Target, a bacterial class II aldolase/adducin N-terminal domain-containing protein: MGAGDLSAFRSAGRTLFSLGLVKASEGNLSSFDGERLVITRTGSELARLGQGDVLEGTPDAPPLDASSDLALHLEMYRERGPGAIAHAHPPGTVPEDWGEGQAHGTYAHAPTLEDAVDHLVLEARERG

Starting design, a 63-residue minibinder: MRDLFRAEIEMRRNPDGTQDFDLGPLTPETERIAERLLESPLISPASKERLRRELAAARAAAR

In silico complex, binder last:
Amino acid sequence: MGAGDLSAFRSAGRTLFSLGLVKASEGNLSSFDGERLVITRTGSELARLGQGDVLEGTPDAPPLDASSDLALHLEMYRERGPGAIAHAHPPGTVPEDWGEGQAHGTYAHAPTLEDAVDHLVLEARERG
Amino acid sequence: MRDLFRAEIEMRRNPDGTQDFDLGPLTPETERIAERLLESPLISPASKERLRRELAAARAAAR
């Protein structure tokens, strides 16, 4: 894992947290260059990602502790190709009939993690 | 940037290792992703059964 990966992931996670789009251990982030997958660890907190929270692997040999959303990230990459994915919970995305304990979020795929985060921010403004 | 993908899906891991799925309003892309998850080797048969039920409920709600 390169130093640039952790820096980009930390920046994206802090942005999402500071804008209220994720709380506690909500959300997850990944990047994929066509061969190498980088994804946040299950249970990680996006507001304070450390080196052990950002994992590297491949689609055929993914990291064992990857986010529970791993399969979904891989199918999104199959749909759209390489890039980055950010998952967050913008306000107003939980339907009333889903119950208080259920989470419902939004995913963005973009060429870079910064772009994916920007899209989630714009989506939150349009809904809010 | 306007070509960004949107899907409203949440996956949660249960204590027994299975996964639950929460699907929001169903879009064509979300439906395709859910269908591919049903074929994914990363999803256990028990978790796929849960996804099938959730997808059926989401399709019924869209009518």
């Amino acid at each position: 894992m390169g130093a640039g990966d952790l820096s980009a992931f930390r920046s994206a996670g802090r942005t999402l947290f500071s804008l209220g789009l994720v709380k506690a251990s909500e959300g997850n982030l990944s990047s994929f260059d066509g061969e190498r997958l980088v994804i946040t660890r299950t249970g990680s907190e996006l507001a304070r990602l450390g080196q052990g929270d950002v994992l590297e692997g491949t689609p055929d040999a993914p990291p064992l502790d990857a986010s529970s959303d791993l399969a979904l990230h891989l199918e999104m990459y199959r749909e759209r190709g390489p890039g980055a994915i950010a998952h967050a919970h913008p306000p107003g995305t939980v339907p009333e009939d889903w119950g208080e304990g259920q989470a419902h979020g939004t995913y963005a795929h973009a060429p870079t993690l910064e772009d994916a985060v920007d899209h989630l921010v714009l989506e939150a403004r349009e809904r809010g | 940037m306007r070509d960004l993908f949107r899907a409203e899906i949440e996956m949660r891991r249960n204590p027994d290792g299975t996964q639950d799925f929460d699907l929001g309003p169903l879009t064509p892309e979300t439906e395709r992703i859910a269908e591919r998850l049903l074929e994914s080797p990363l999803i256990s048969p028990a978790s796929k059964e849960r996804l099938r039920r959730e997808l059926a409920a989401a399709r019924a709600a869209a009518r």

The site spans a helical face of the target (L70 to R80), an exposed strand (G105 to A110) and nearby loops. The binder lays its first strand along the target's and rests its first helix on the helical face. Every structure and outcome here is computed, and none comes from an experiment. Each round changes the running best, and all swaps are in the binder.

Round 1. What does I33Q do, where the helix residue I33 lies against target E75 and E79?

Prediction: Binding is weaker, and the running best stands. The variant has no reliable docked position. Despite its acidic neighbors, this spot probably needs a nonpolar side chain to seat the helix.

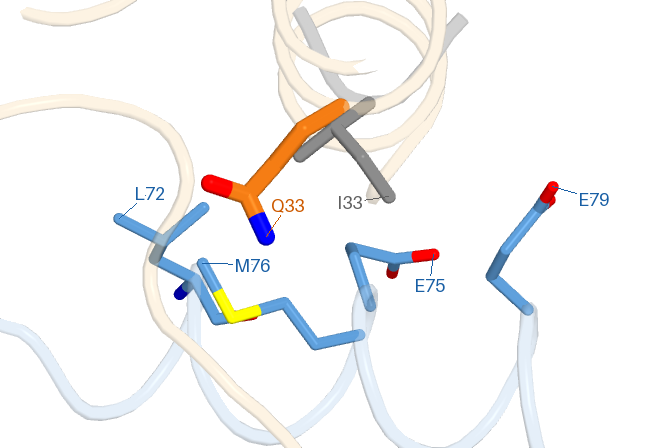
I33Q overlaid on the earlier pose near target L72, E75, M76 and E79, with the old side chain gray, the new one orange and target residues blue. Here and below, any dashes link polar atoms that lie close in one sampled model; the discussion ignores those that don't recur across predictions.

Round 2. In the binder's opening loop, L4 touches target A110 and H119. How does L4F fare?

Prediction: Binding is stronger, so L4F is kept. F4 meets the same partners, perhaps covering them better with its flat ring. Binder E10 and R12 also reach target W98, while binder E29 loses its salt bridge to target R80.

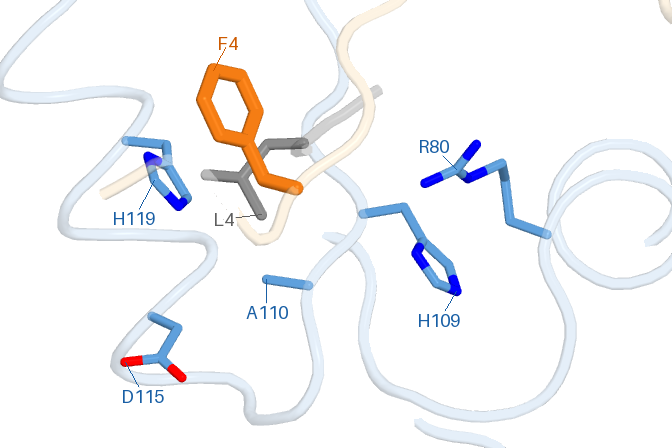
L4F beside target A110, D115 and H119.

Round 3. F21, on the second strand, has no lasting contact with the target. What follows from F21Q?

Prediction: Binding is far weaker, and the swap is dropped. No dependable pose emerges. The ring may support the binder's own core, a job that polar glutamine would do poorly.

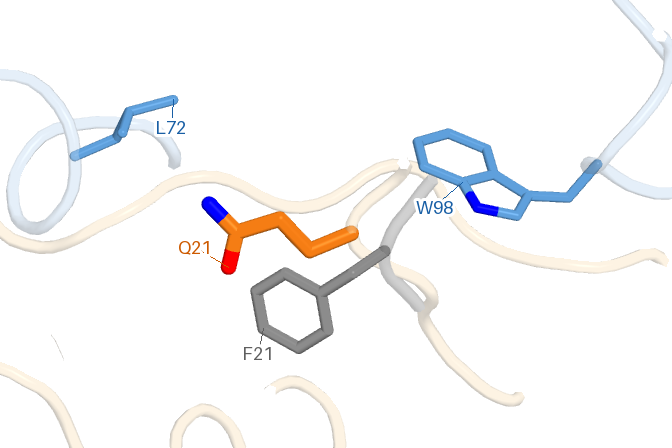
F21Q overlaid on the earlier pose near target L72 and W98.

Round 4. What about R2K, at a loop position with no regular target partner?

Prediction: The score is about level, so R2 stays. K2 touches target H119, but binder F4 leaves target A110. The charge is conserved, and the contact changes may cancel.

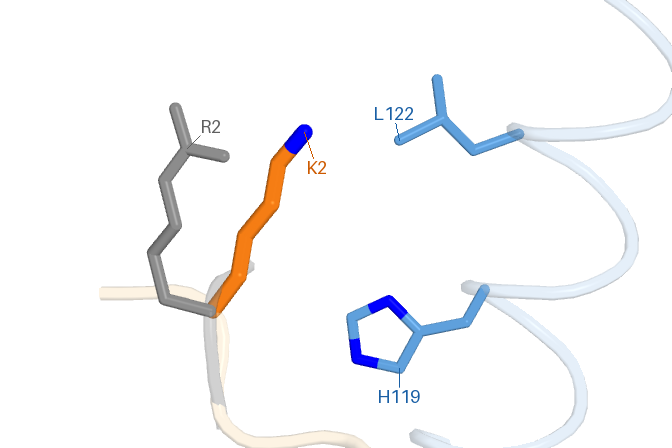
R2K with target H119 and L122.

Round 5. On the first strand, E8 forms a salt bridge with target R127 and sits near target E123. How does E8S compare?

Prediction: The variant is superior by the score and becomes the running best. S8 only grazes target H104 and G105, while binder R6 gains target A108 and binder E10 gains target H104. Relief from repulsion by target E123 may outweigh the lost bridge.

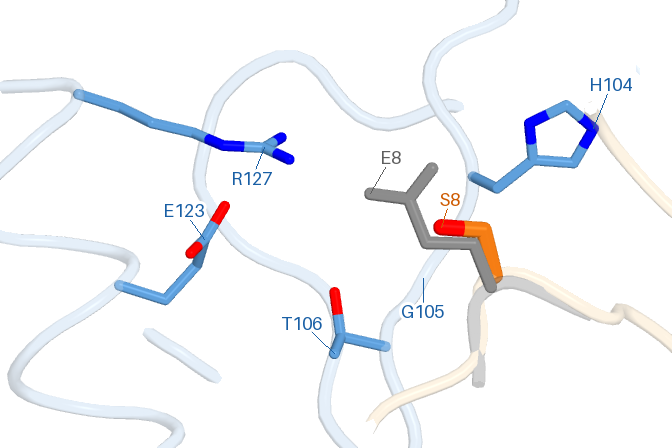
E8S near target H104, G105, E123 and R127.

Round 6. A7 pairs with target Y107 through a backbone hydrogen bond. What happens with A7V?

Prediction: Binding is essentially unchanged, and A7 remains. V7 keeps the bond and reaches target M76, but binder R6 and E10 lose some packing, possibly offsetting that gain.

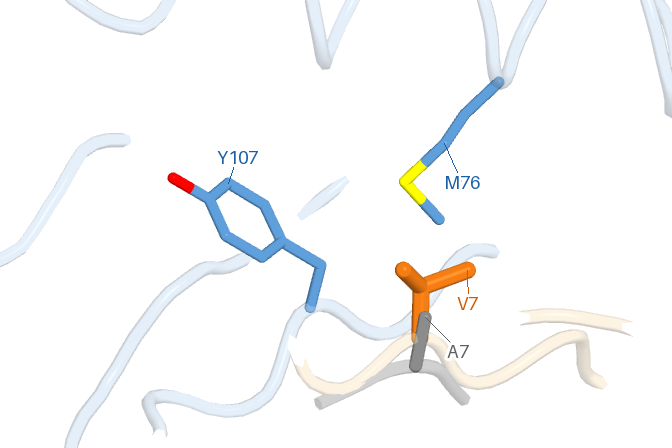
A7V with target M76 and Y107.

Round 7. Further along the strand, E10 rests on target W98 and H104 and hydrogen bonds to the backbone of target G105. What is the effect of E10Q?

Prediction: Weaker binding leaves the running best in place. Q10 retains all those contacts, so they do not explain the decline. The negative charge itself may matter beside the target's histidines.

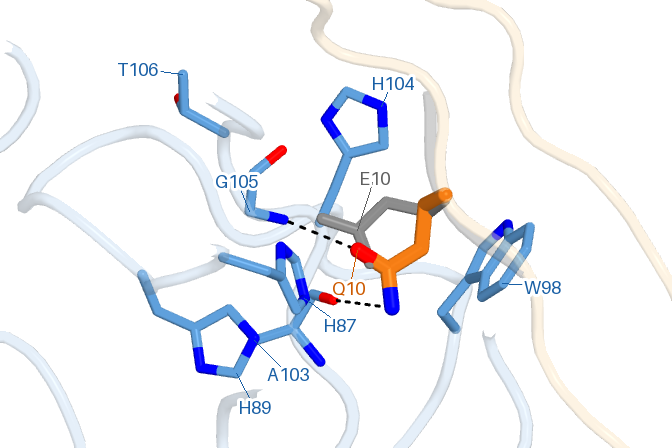
E10Q among target H87, H89, W98, H104 and G105.

Round 8. How does A7Y play out, at the alanine whose backbone pairs with target Y107?

Prediction: The score hardly moves, and the swap is set aside. Y7 preserves the pairing, touches target M76 and Y107, and hydrogen bonds to target R80. Binder F5, however, loses target M76 and H109, suggesting that the ring merely displaces a neighbor.

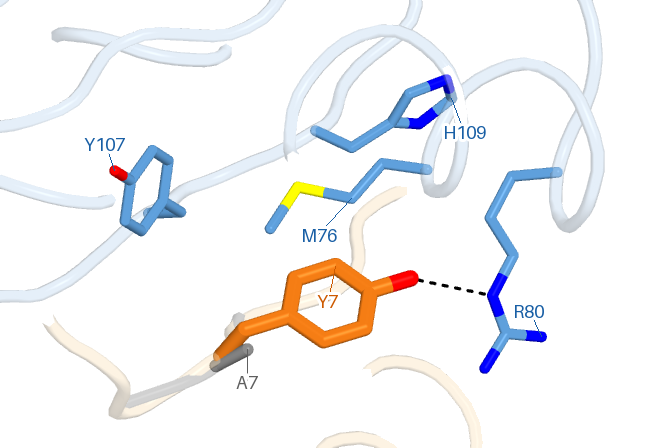
A7Y with target M76, R80, Y107 and H109.

Round 9. Loop residue D3 skims target R80 and H109 to P111, A7 pairs with target Y107, and strand residue I9 touches target L72. What comes of D3R+A7S+I9L?

Prediction: This variant is far inferior by the score and is discarded. R3 forms a salt bridge with target D115 and L9 still meets target L72, but S7 loses the backbone bond. Looser strand pairing is a plausible cause, though no single swap can be blamed.

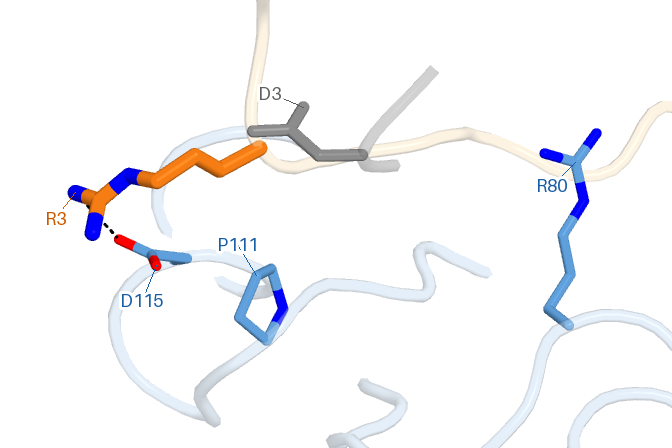
D3R near target R80, P111 and D115.

Round 10. Strand residue R6 lies on target T106, A108 and E123, forming a salt bridge with the last. Where does R6I lead?

Prediction: Binding strengthens, and R6I is carried forward. I6 touches target A108 and E123 without the bridge. Its branched, nonpolar side chain favors strands and may fit this surface better than flexible arginine.

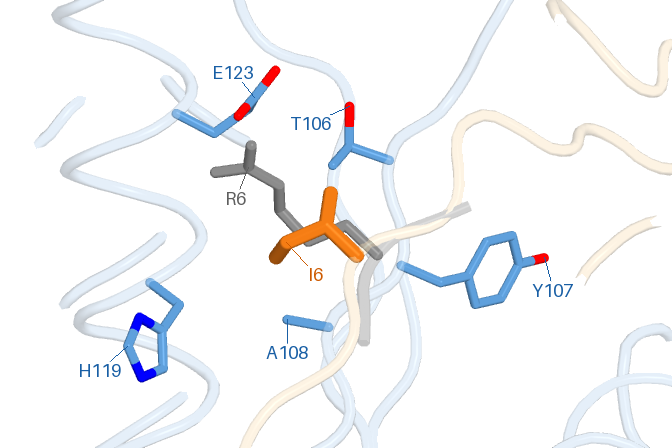
R6I beside target T106, A108, H119 and E123.

Round 11. I9 contacts target L72 and makes a backbone bond with target G105. How does I9F do?

Prediction: It is inferior by the score, so I9 stays. F9 keeps both interactions and adds target Y107. The contacts offer no clear explanation, although a rigid ring may fit awkwardly here.

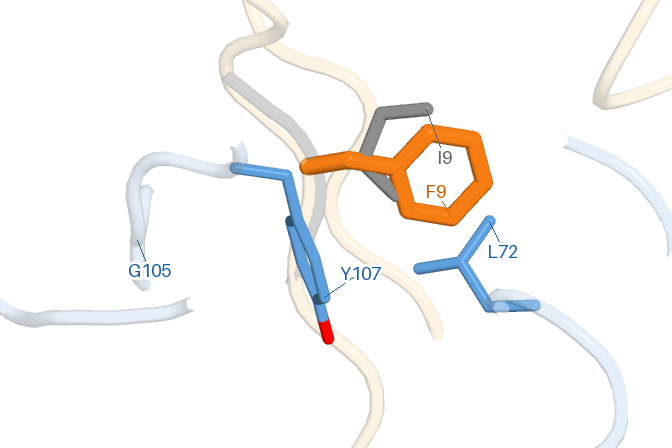
I9F with target L72, G105 and Y107.

Round 12. On the binder's helix, L37 sits against target A71, L72 and E75. What does L37D bring?

Prediction: Binding weakens sharply, and L37 is retained. The variant cannot be placed with confidence. Aspartate would put a charge on a nonpolar patch, next to the like charge of target E75.

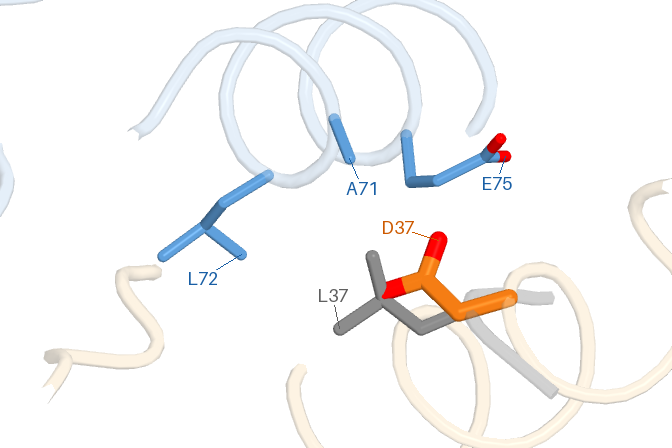
L37D overlaid on the earlier pose by target A71, L72 and E75.

Round 13. L42, in the loop after that helix, covers target L70 and A71. What changes with L42W?

Prediction: Much weaker binding rules the swap out. W42 leaves both partners for target L74, and binder E10 loses its bond to target G105. Tryptophan is probably too bulky for leucine's place.

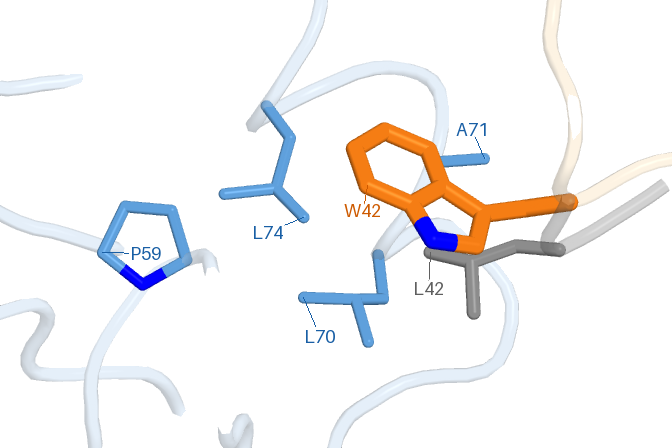
L42W near target L70, A71 and L74.

Round 14. On the second strand, D22 touches target Q102, A103 and H104, hydrogen bonding to the histidine. How does D22R turn out?

Prediction: The variant is superior by the score and takes over as the running best. R22 trades those contacts for target W98. Arginine's flat, positive tip suits an aromatic ring, which may account for the gain.

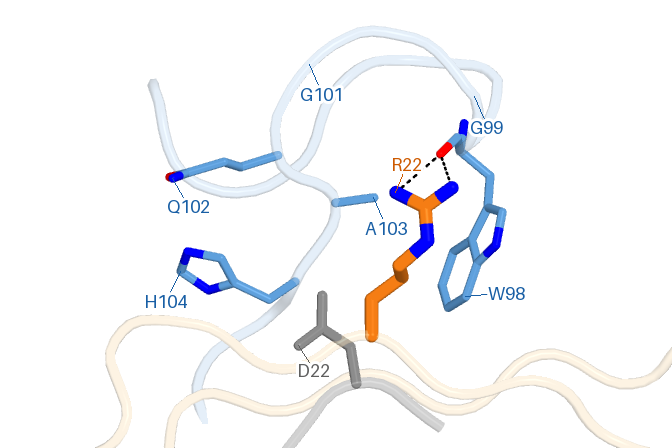
D22R by the target loop from W98 to H104.

Round 15. D3 now touches target P111, A7 pairs with target Y107, and I9 meets target L72, G105 and Y107. What results from D3R+A7V+I9M?

Prediction: Binding is stronger, and all three swaps are adopted. R3 forms a salt bridge with target D115, V7 reaches target M76, and M9 stays on target L72 while leaving target Y107. Both backbone bonds survive. Credit cannot be divided: A7V alone is neutral in round 6, and D3R also appears in the poorly scoring round 9.

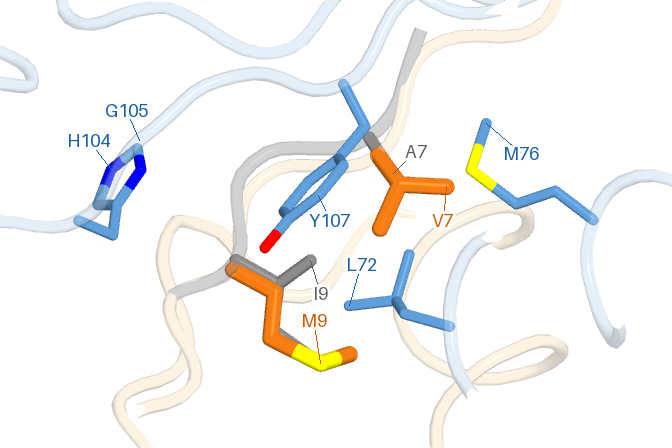
I9M and A7V with target L72, M76, G105 and Y107.

Round 16. First-strand residue R13 just brushes target S68. What is the outcome of R13L?

Prediction: Binding stays about the same, and so R13 remains. L13 settles against target S68, but a contact with this small polar residue seems to add little.

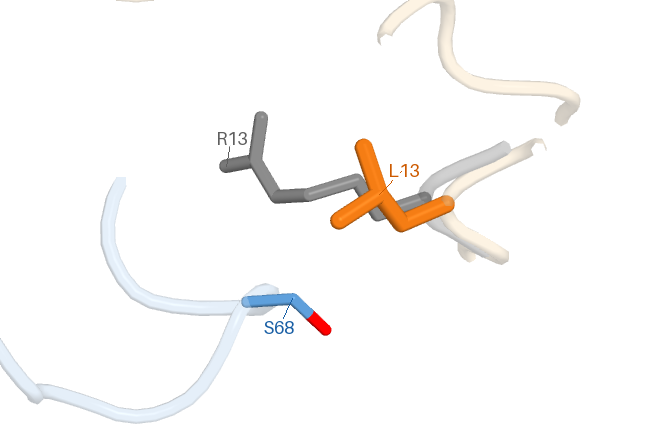
R13L next to target S68.

Round 17. E10 now hydrogen bonds to target H87, H89 and the G105 backbone, and lies against target H89, W98 and H104. How does E10F compare?

Prediction: By the score it is inferior, and E10 stays. F10 touches target W98, A103 and H104 but loses the hydrogen bonds. Together with E10Q, this suggests a preference for an acid here.

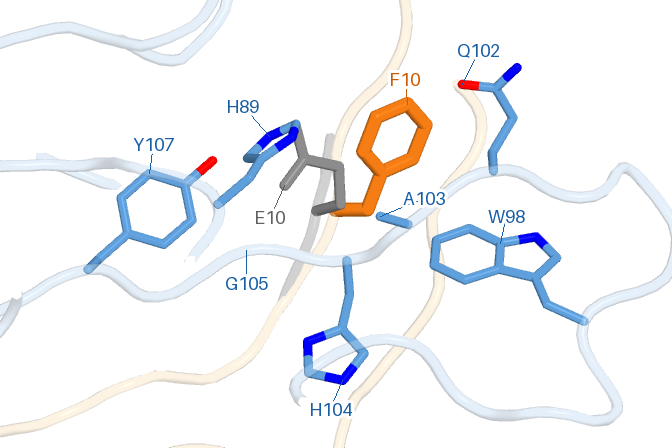
E10F among target H89, W98, A103 and H104.

The overall best comes from round 15 and carries D3R+L4F+R6I+A7V+E8S+I9M+D22R. Its modelled interface is confident, and its predicted binding is far stronger than that of the start.

Final design: MRRFFIVSMEMRRNPDGTQDFRLGPLTPETERIAERLLESPLISPASKERLRRELAAARAAAR

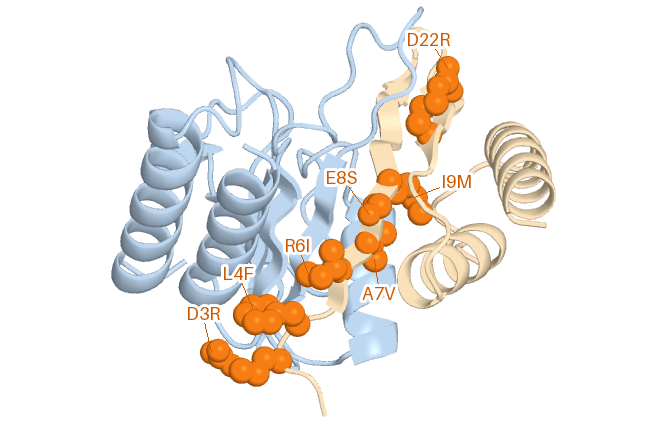
The final complex, with the target pale blue, the binder pale orange and the changed side chains as orange spheres.

For this target, the predictions favor a binder strand whose backbone at positions 5, 7 and 9 pairs with target H109, Y107 and G105. Along it, they favor an aromatic ring at 4 by target A110 and H119, a branched nonpolar residue at 6 over target A108, serine over glutamate at 8, and glutamate at 10 by the target's histidines. Arginine at 22 suits target W98. R3, V7 and M9 are favored only as a set, while the swaps tried at 2 and 13 make little difference.

On the target's helical face, the predictions favor keeping binder I33, L37 and L42 as nonpolar anchors, with binder R32 and R36 forming salt bridges to the acidic patch of target E75 and E79. They argue against polar replacements at binder 21, 33 and 37, bulky rings at 9 and 42, and removing the charge at 10.